# Editing a minibinder against UPF0301 protein H0V84_12830

The target, from an Actinomycetes bacterium: MAETPSHGDADPGTLKGKLLVASPALHDPNFRRSIVLVTEHGLEGAMGLVLARAAPASVAEVAPALGPLVEPGALLYLGGPVQPEAVLVLAEFDRPEESAGLVLGDLGFVRGDADPVLAAGSIRRAQVFAGYAGWGAGQLESELAEPSWVVMAAEPDDVFARDVDTLWHAVLGRQGSRFALLASMPPDPSLN

The starting binder, 89 residues long: RRRFIFVRVPVDDRVIFLPVWVDDDDDDDDATTTTVTLWILDDDGELRNYTFTITIRVRDDDDLDIDVTVRDDRGVRRVPASPPPTLRR

A model of the two together, with the target as the first chain:
């Protein structure tokens, strides 16, 4: 007869390295029309970075010590509402073992104790974020069940997108007809 | 099993939420110790580095003993820490 395996005993839907695309029903002003890269996901919580939300300030202006990691004129990005004064750097590493924690392929966090000048010699590109998104135990799973988010595959280039409108269309366009409903909905999710 | 949690740490006049992985191994006699380093942008526009050493021991299957020390430019000190209530993102 059919087995009844417990799906709750497996790694329960780790979404690390995936995108969360805000559903039109998501009205939280912090996440309206957002695309979030999940950077950690476990039973007790999750962490993510909102992509392509540029601050009106460059890394050189706000955090000049991190200038060596980025291109001249690179902007600071707003990663989410939790701990907005925390500065996090996501980079593509030549040697992935040097990352503080990989998220997707060779893409991972730069160690907070790294010398930015030395680290710059071993990364291909980086993005600097202020703040992050955080979910407590069971919270992300509940939000997925209330479809606040649509889960999508990430590409490394998504992290380095500068323009939320371009990122939104690229991500949804990659997914084909499964997400045509979201792309064809009235423009209210994008009123701002 | 591995657990991702946020640890709430009051430092100076602010509360910092540390993302931490915890190994939940009932047979492990050793506590899990990890180091998290953050850049924090202060009110003066200075980027400060904080290094947290977090030691977590799982007790009685549902309690966590959490020890945190923080290192900054003033030295190393122990700080009170707790798991937070469910975060609102």
């Amino acid at each position: 007869m059919a087995e009844t395996p417990s799906h709750g005993d497996a790694d329960p839907g780790t979404l690390k390295g995936k995108l969360l695309v805000a559903s039109p029903a998501l009205h939280d002003p912090n996440f309206r029309r957002s695309i979030v890269l999940v950077t950690e996901h476990g039973l007790e919580g999750a962490m993510g970075l909102v992509l392509a939300r540029a601050a009106p300030a460059s890394v050189a202006e706000v955090a000049p010590a991190l200038g060596p990691l980025v291109e001249p004129g690179a902007l600071l990005y707003l990663g989410g509402p939790v701990q907005p004064e925390a500065v996090l750097v996501l980079a593509e590493f030549d040697r992935p073992e040097e990352s503080a924690g990989l998220v997707l392929g060779d893409l991972g966090f730069v160690r907070g104790d790294a010398d930015p000048v030395l680290a710059a010699g071993s990364i291909r590109r980086a993005q600097v974020f202020a703040g992050y998104a955080g979910w407590g135990a069971g919270q992300l799973e509940s939000e997925l069940a209330e479809p606040s988010w649509v889960v999508m595959a990430a590409e490394p280039d998504d992290v380095f997108a500068r323009d939320v409108d371009t990122l939104w269309h690229a991500v949804l366009g990659r997914q084909g007809s499964r997400f045509a409903l979201l792309a064809s909905m009235p423009p209210d999710p994008s009123l701002n | 099993r591995r657990r991702f949690i946020f640890v709430r740490v009051p430092v100076d006049d602010r509360v910092i939420f540390l993302p931490v992985w915890v190994d939940d191994d009932d047979d492990d006699d050793d506590a899990t110790t990890t180091t998290v380093t953050l850049w924090i942008l202060d009110d003066d526009g200075e980027l400060r580095n904080y290094t947290f050493t977090i030691t977590i021991r799982v007790r009685d299957d549902d309690d966590l003993d959490i020890d945190v020390t923080v290192r900054d430019d003033r030295g190393v000190r122990r700080v009170p820490a707790s798991p937070p209530p469910t975060l609102r993102r």

The target site includes strand residues such as E40, M47 and V87, helix residues V62 and L66, and loops carrying Q83, E85, G112 and Y132. All structures and binding effects here are computed, not measured. Each design is made from, and compared with, the current lead, initially the starting binder. Edits always refer to binder residues.

## L47P

L47 lies in the binder's fourth strand. Its contacts are unknown, since the starting design cannot be placed reliably on the target. With proline, the binder is predicted to bind worse, and the edit is dropped. The pose remains uncertain, so contacts offer no explanation, though proline lacks the backbone NH that strands use for pairing.

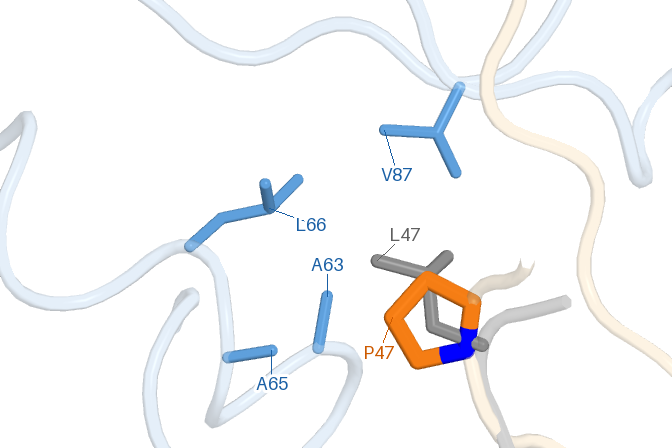
L47P near target A63, A65, L66 and V87, with the old side chain gray, the new one orange and target residues blue. Dashes in these pictures mark polar contacts in a single prediction; the discussion ignores those that don't recur across predictions.

## V15I

V15, in the second strand, likewise has no contacts that can be assigned. Predicted affinity increases with isoleucine, and this becomes the current lead. The complex now has a credible pose, in which the I15 backbone hydrogen-bonds to target Q83. Valine could make that bond too, so the extra carbon may act indirectly, by settling the binder's strand.

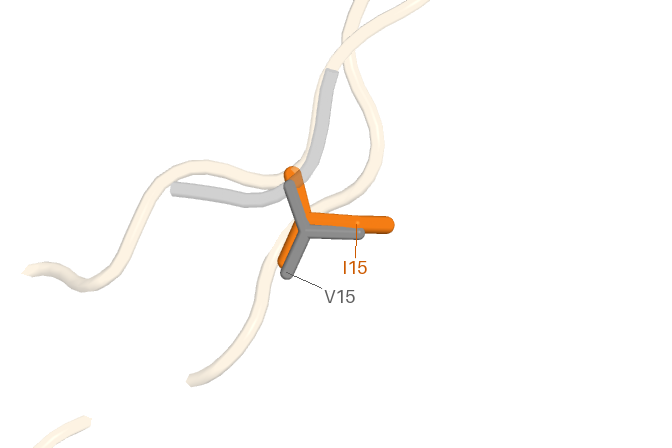
V15I, with no target residue near enough to be drawn.

## W39Y

W39, in the third strand, rests against target L66, V89 and G112 and pairs its backbone with target V87. Tyrosine brings a large predicted loss and is not kept. The design no longer docks convincingly. A smaller ring with a polar hydroxyl probably cannot cover this greasy patch as the indole does.

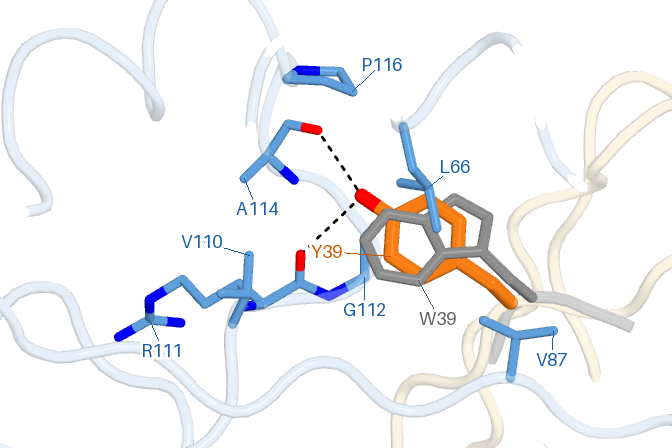
W39Y among target L66, V87, V110, R111 and G112.

## F6L/L47F/R88Y

F6, in the first strand, lies against target M47, Y132 and G134, while L47 meets target A63, L66 and V87. R88, in a loop, only grazes target V82 and G134. Computed binding goes down sharply, and the lead stands. No reliable pose survives. Shrinking one hydrophobic contact while enlarging another could spoil the fit, but no single edit can be blamed.

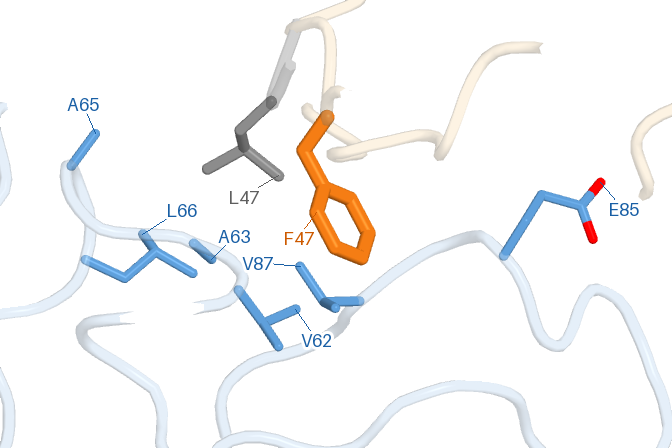
L47F near target V62, A63, L66 and V87.

## T37S

T37, in the third strand, touches target G112 and D113. The serine design is predicted to bind much better and takes over as the current lead. S37 keeps the same neighbors, and binder W21 gains a contact with target G42. Losing a methyl may let the binder sit more comfortably against the target's glycine-containing loop, though the contacts hardly explain so large a gain.

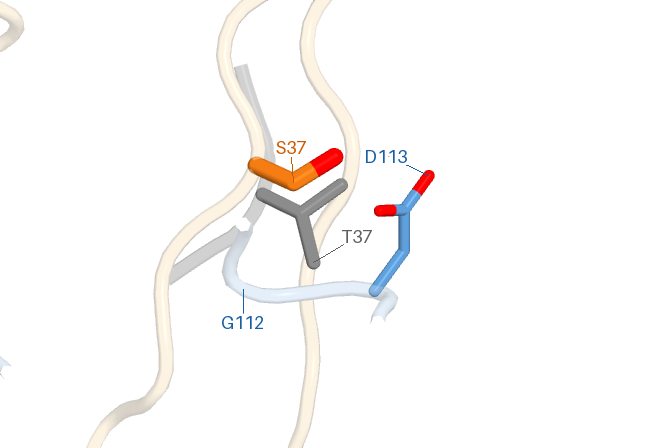
T37S beside target G112 and D113.

## I40W

I40, also in the third strand, sits against target E85 and A86. Predicted affinity decreases steeply with tryptophan, so isoleucine stays.

W40 additionally reaches target Q83, and binder I5 and F17 pick up contacts with target E44 and Q83, respectively. However, binder F4 loses its backbone bond to target G45, while binder I16 and W21 leave target Q83 and G42. The bulky ring seems to push the interface out of alignment, so touching more locally need not help.

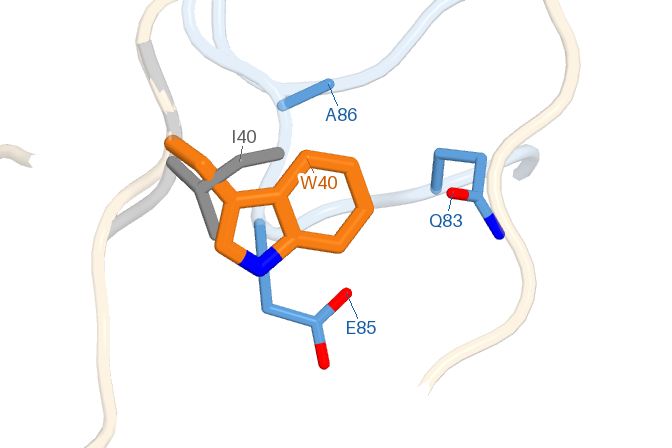
I40W next to target Q83, E85 and A86.

## F17D/I54L/R88N

F17, in the second strand, hydrogen-bonds through its backbone to target Q83 and Y132. I54, in the fourth, has no lasting target contact, and R88 brushes target V82 and G134. Together the edits give a predicted gain, and all three go into the current lead.

D17 preserves the backbone bonds, L54 stays off the interface, and N88 lightly touches target P81 and V82. Binder L87 gains target W135, while binder F6 loses target A46. The binder's loop may be better seated, but the credit cannot be divided among the edits.

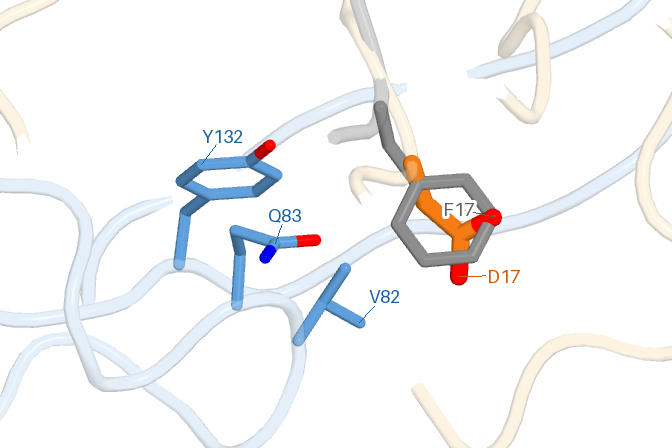
F17D with target V82, Q83 and Y132.

## N49T

N49, in the fourth strand, hydrogen-bonds to the backbone of target G112 and leans on target D113. Computed binding is essentially unchanged with threonine, and the edit is not adopted. T49 makes the same contacts, suggesting that either small polar side chain can do this job.

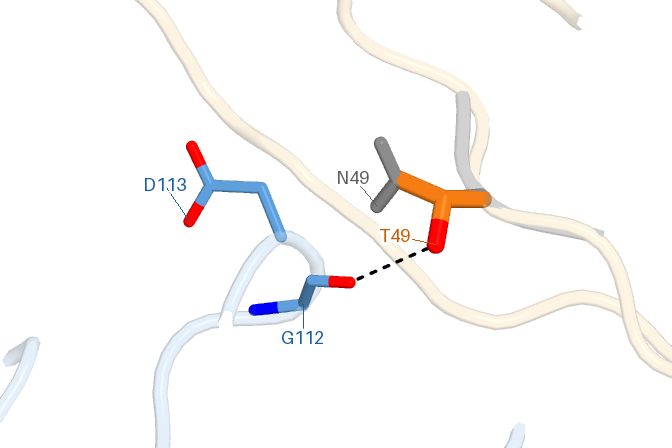
N49T beside target G112 and D113.

## F6T

The F6 ring covers target M47, Y132 and G134. With threonine, the binder is predicted to bind far worse, so the lead keeps phenylalanine.

T6 manages only a glancing contact with target Y132. Binder R14 and L87 also lose packing against target E85 and G134, respectively, and a new salt bridge from binder R2 to target E40 does not compensate. This surface probably needs a broad hydrophobic ring, which also fits the loss in the design containing F6L.

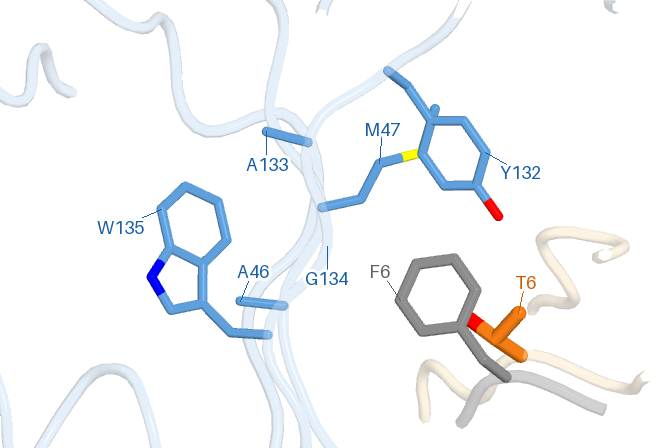
F6T near target M47, Y132 and G134.

## F4Y

F4, in the first strand, lies across target E40, G45, A46 and M47, with a backbone-to-backbone hydrogen bond to G45. Tyrosine leaves predicted affinity about level, and the lead is unchanged. Y4 retains all these contacts. The ring apparently does the work, with room for a hydroxyl but no clear benefit from it.

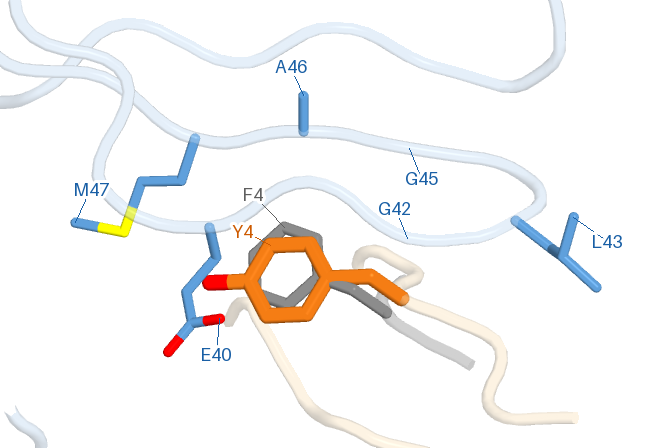
F4Y against target E40, G45, A46 and M47.

## L41D

L41, in the third strand, nestles against target V62 and V87 and pairs its backbone with target E85. Aspartate causes a large predicted loss and is discarded.

D41 keeps the backbone bond but neither valine contact. Binder R14 also loses packing with target E85, and binder W39 with target V110. A carboxylate is likely costly between nonpolar side chains and near a glutamate, and strand pairing alone seems unable to make up for it.

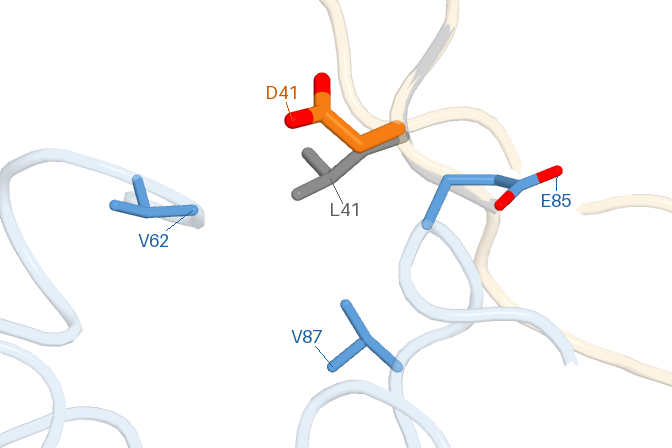
L41D near target V62, E85 and V87.

## L47A

L47 fills the space beside target A63, L66 and V87. Computed binding goes down a long way with alanine, so leucine is retained.

A47 makes no stable target contact. Binder L38 gains target L88, but binder R14 loses its salt bridge to target E85, W39 loses target V89, and I40 loses target A86. Leucine's size and shape probably steady this whole region, consistent with the losses in the proline and phenylalanine designs.

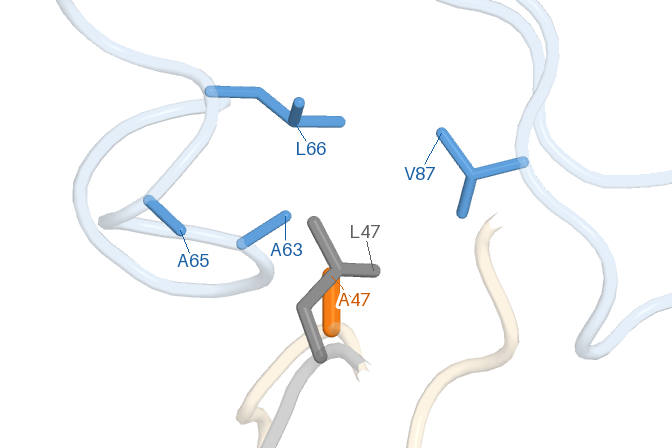
L47A facing target A63, A65, L66 and V87.

## R3N/I5A/I40R

In the first strand, R3 forms a salt bridge with target E44, which I5 just brushes. I40 contacts target E85 and A86. This combination is predicted to bind worse and is set aside.

N3 loses hold of the target, although A5 sits against target E44. R40 gains a salt bridge to target E85 and a hydrogen bond to target Q83, while binder I15 loses its bond to Q83. As with W40, a longer side chain reaching Q83 may displace existing contacts, but the lost R3 salt bridge could equally be responsible.

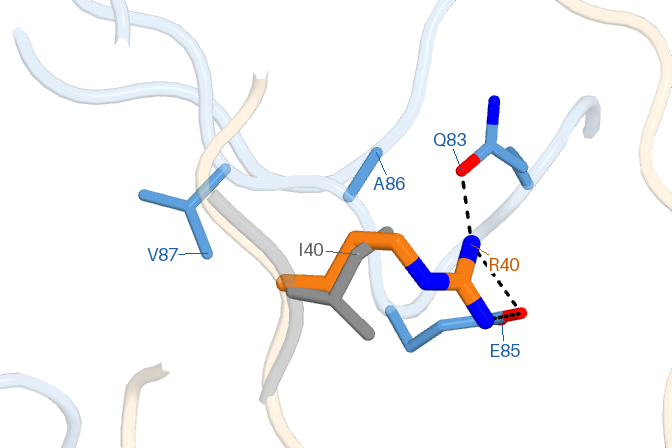
I40R with target Q83, E85, A86 and V87.

## V36I/L38M/P85D

Neither V36, in the third strand, nor P85, in a loop, touches the target consistently, and L38 only skims target L88 and G112. There is no appreciable change in predicted affinity, and the lead stays. I36 and D85 remain clear of the target, while M38 grazes target A86 and G112. These peripheral positions appear tolerant, at least of this combination.

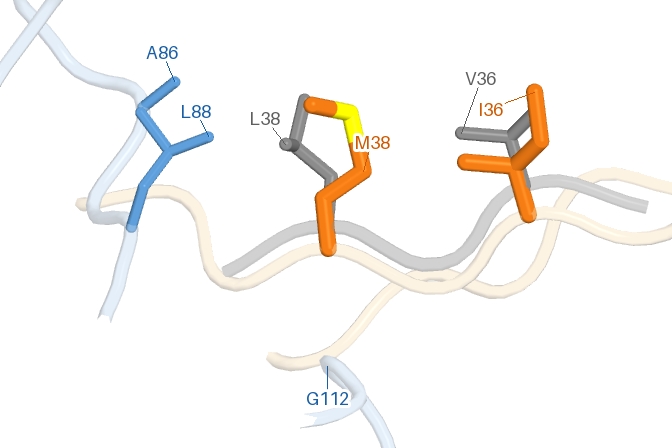
L38M and V36I, with target A86, L88 and G112.

## I5V/N49T/L87E

I5 lightly touches target E44, N49 engages target G112 and D113, and the binder's loop residue L87 rests on target G134 and W135. Predicted affinity decreases, and none of these edits is carried forward.

V5 contacts target E44 and T49 preserves the asparagine's interactions, but E87 leaves its patch and merely grazes target Q139. New contacts from binder R3, S37 and N88 do not offset the change. Since N49T was neutral alone and I5V is conservative, placing a charge beside the target's tryptophan is the likeliest cause, though it is not tested separately.

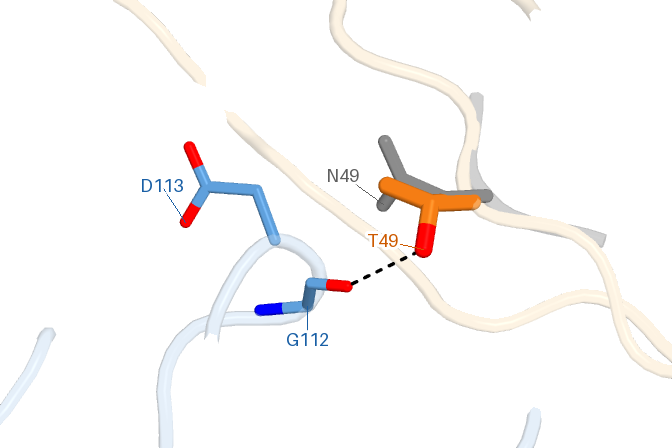
N49T next to target G112 and D113.

## F4M

F4 spans target E40, G45, A46 and M47 and makes its backbone bond to G45. Methionine produces a large predicted loss, leaving the lead in place.

M4 still reaches target E40, A46 and M47, but loses both packing and hydrogen bonding with G45. Binder W39 also slips off target V110. Since tyrosine is tolerated, a flat ring lying over the glycine probably matters more than hydrophobicity alone.

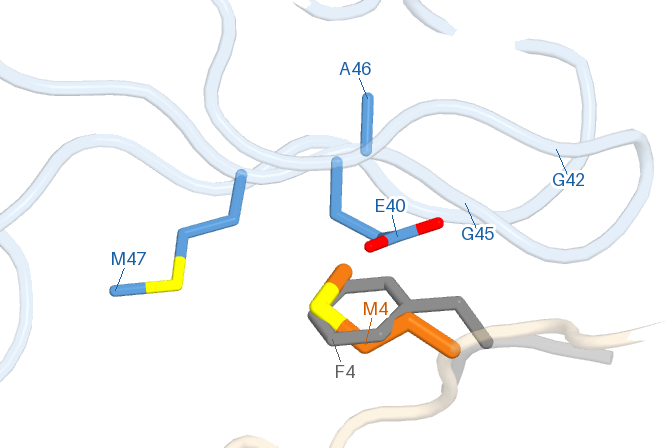
F4M near target E40, G45, A46 and M47.

## R14F/L18I/L41M

In the second strand, R14 forms a salt bridge with target E85 and L18 brushes target Y132. L41 contacts target V62 and V87. Computed binding goes down, and the edits are rejected.

F14 touches target E85 without a charge to pair with it, and I18 has no persistent contact. M41 keeps its backbone bond but trades the valines for target A63, which binder L47 loses. Binder F6 regains target A46. Either the missing salt bridge or the rearranged hydrophobic cluster could explain the result.

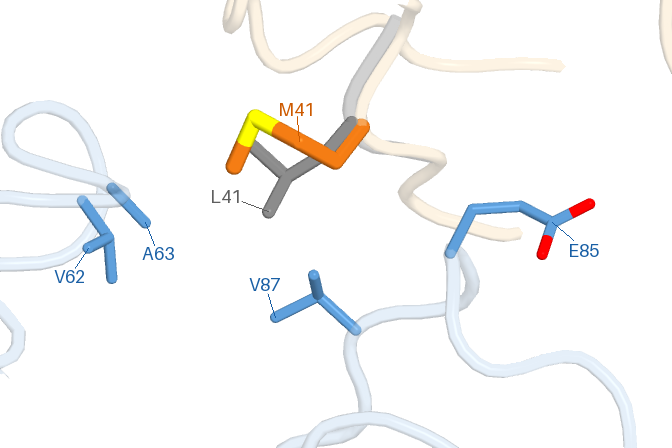
L41M among target V62, A63, E85 and V87.

## What this target wants from a binder

The best design carries V15I, T37S and F17D/I54L/R88N. It has a confidently modelled interface and is predicted to bind far better than the start.

Its sequence: RRRFIFVRVPVDDRIIDLPVWVDDDDDDDDATTTTVSLWILDDDGELRNYTFTLTIRVRDDDDLDIDVTVRDDRGVRRVPASPPPTLNR

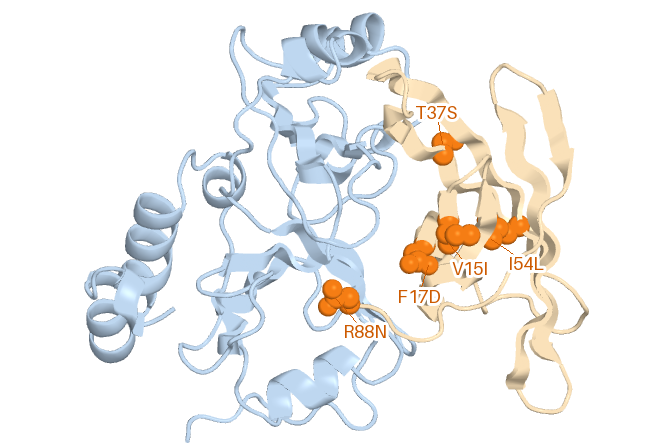
The final complex, with the target pale blue, the binder pale orange and side chains that differ from the start as orange spheres.

The predictions favor two hydrophobic clusters. In one, binder W39, L41 and L47 cover target V62, A63, L66, V87 and V89, while the backbones of W39 and L41 pair with target V87 and E85. The other lies around target M47 and calls for aromatic rings: phenylalanine or tyrosine at binder position 4, and phenylalanine at 6.

By the target's G112 loop, the predictions favor serine over threonine at binder position 37 and accept asparagine or threonine at 49. Isoleucine is preferred at 15, whose backbone bonds to target Q83. Binder R3 and R14, paired with target E44 and E85, and binder L87, against target W135, look worth keeping, although that evidence comes from combined edits. Binder R89 bridges to target D28 and E143 but is untested.

The modelled losses argue against shrinking the hydrophobic anchors, putting a charge at binder position 41, removing the ring at 4 or crowding position 40, even when the replacement adds a contact of its own.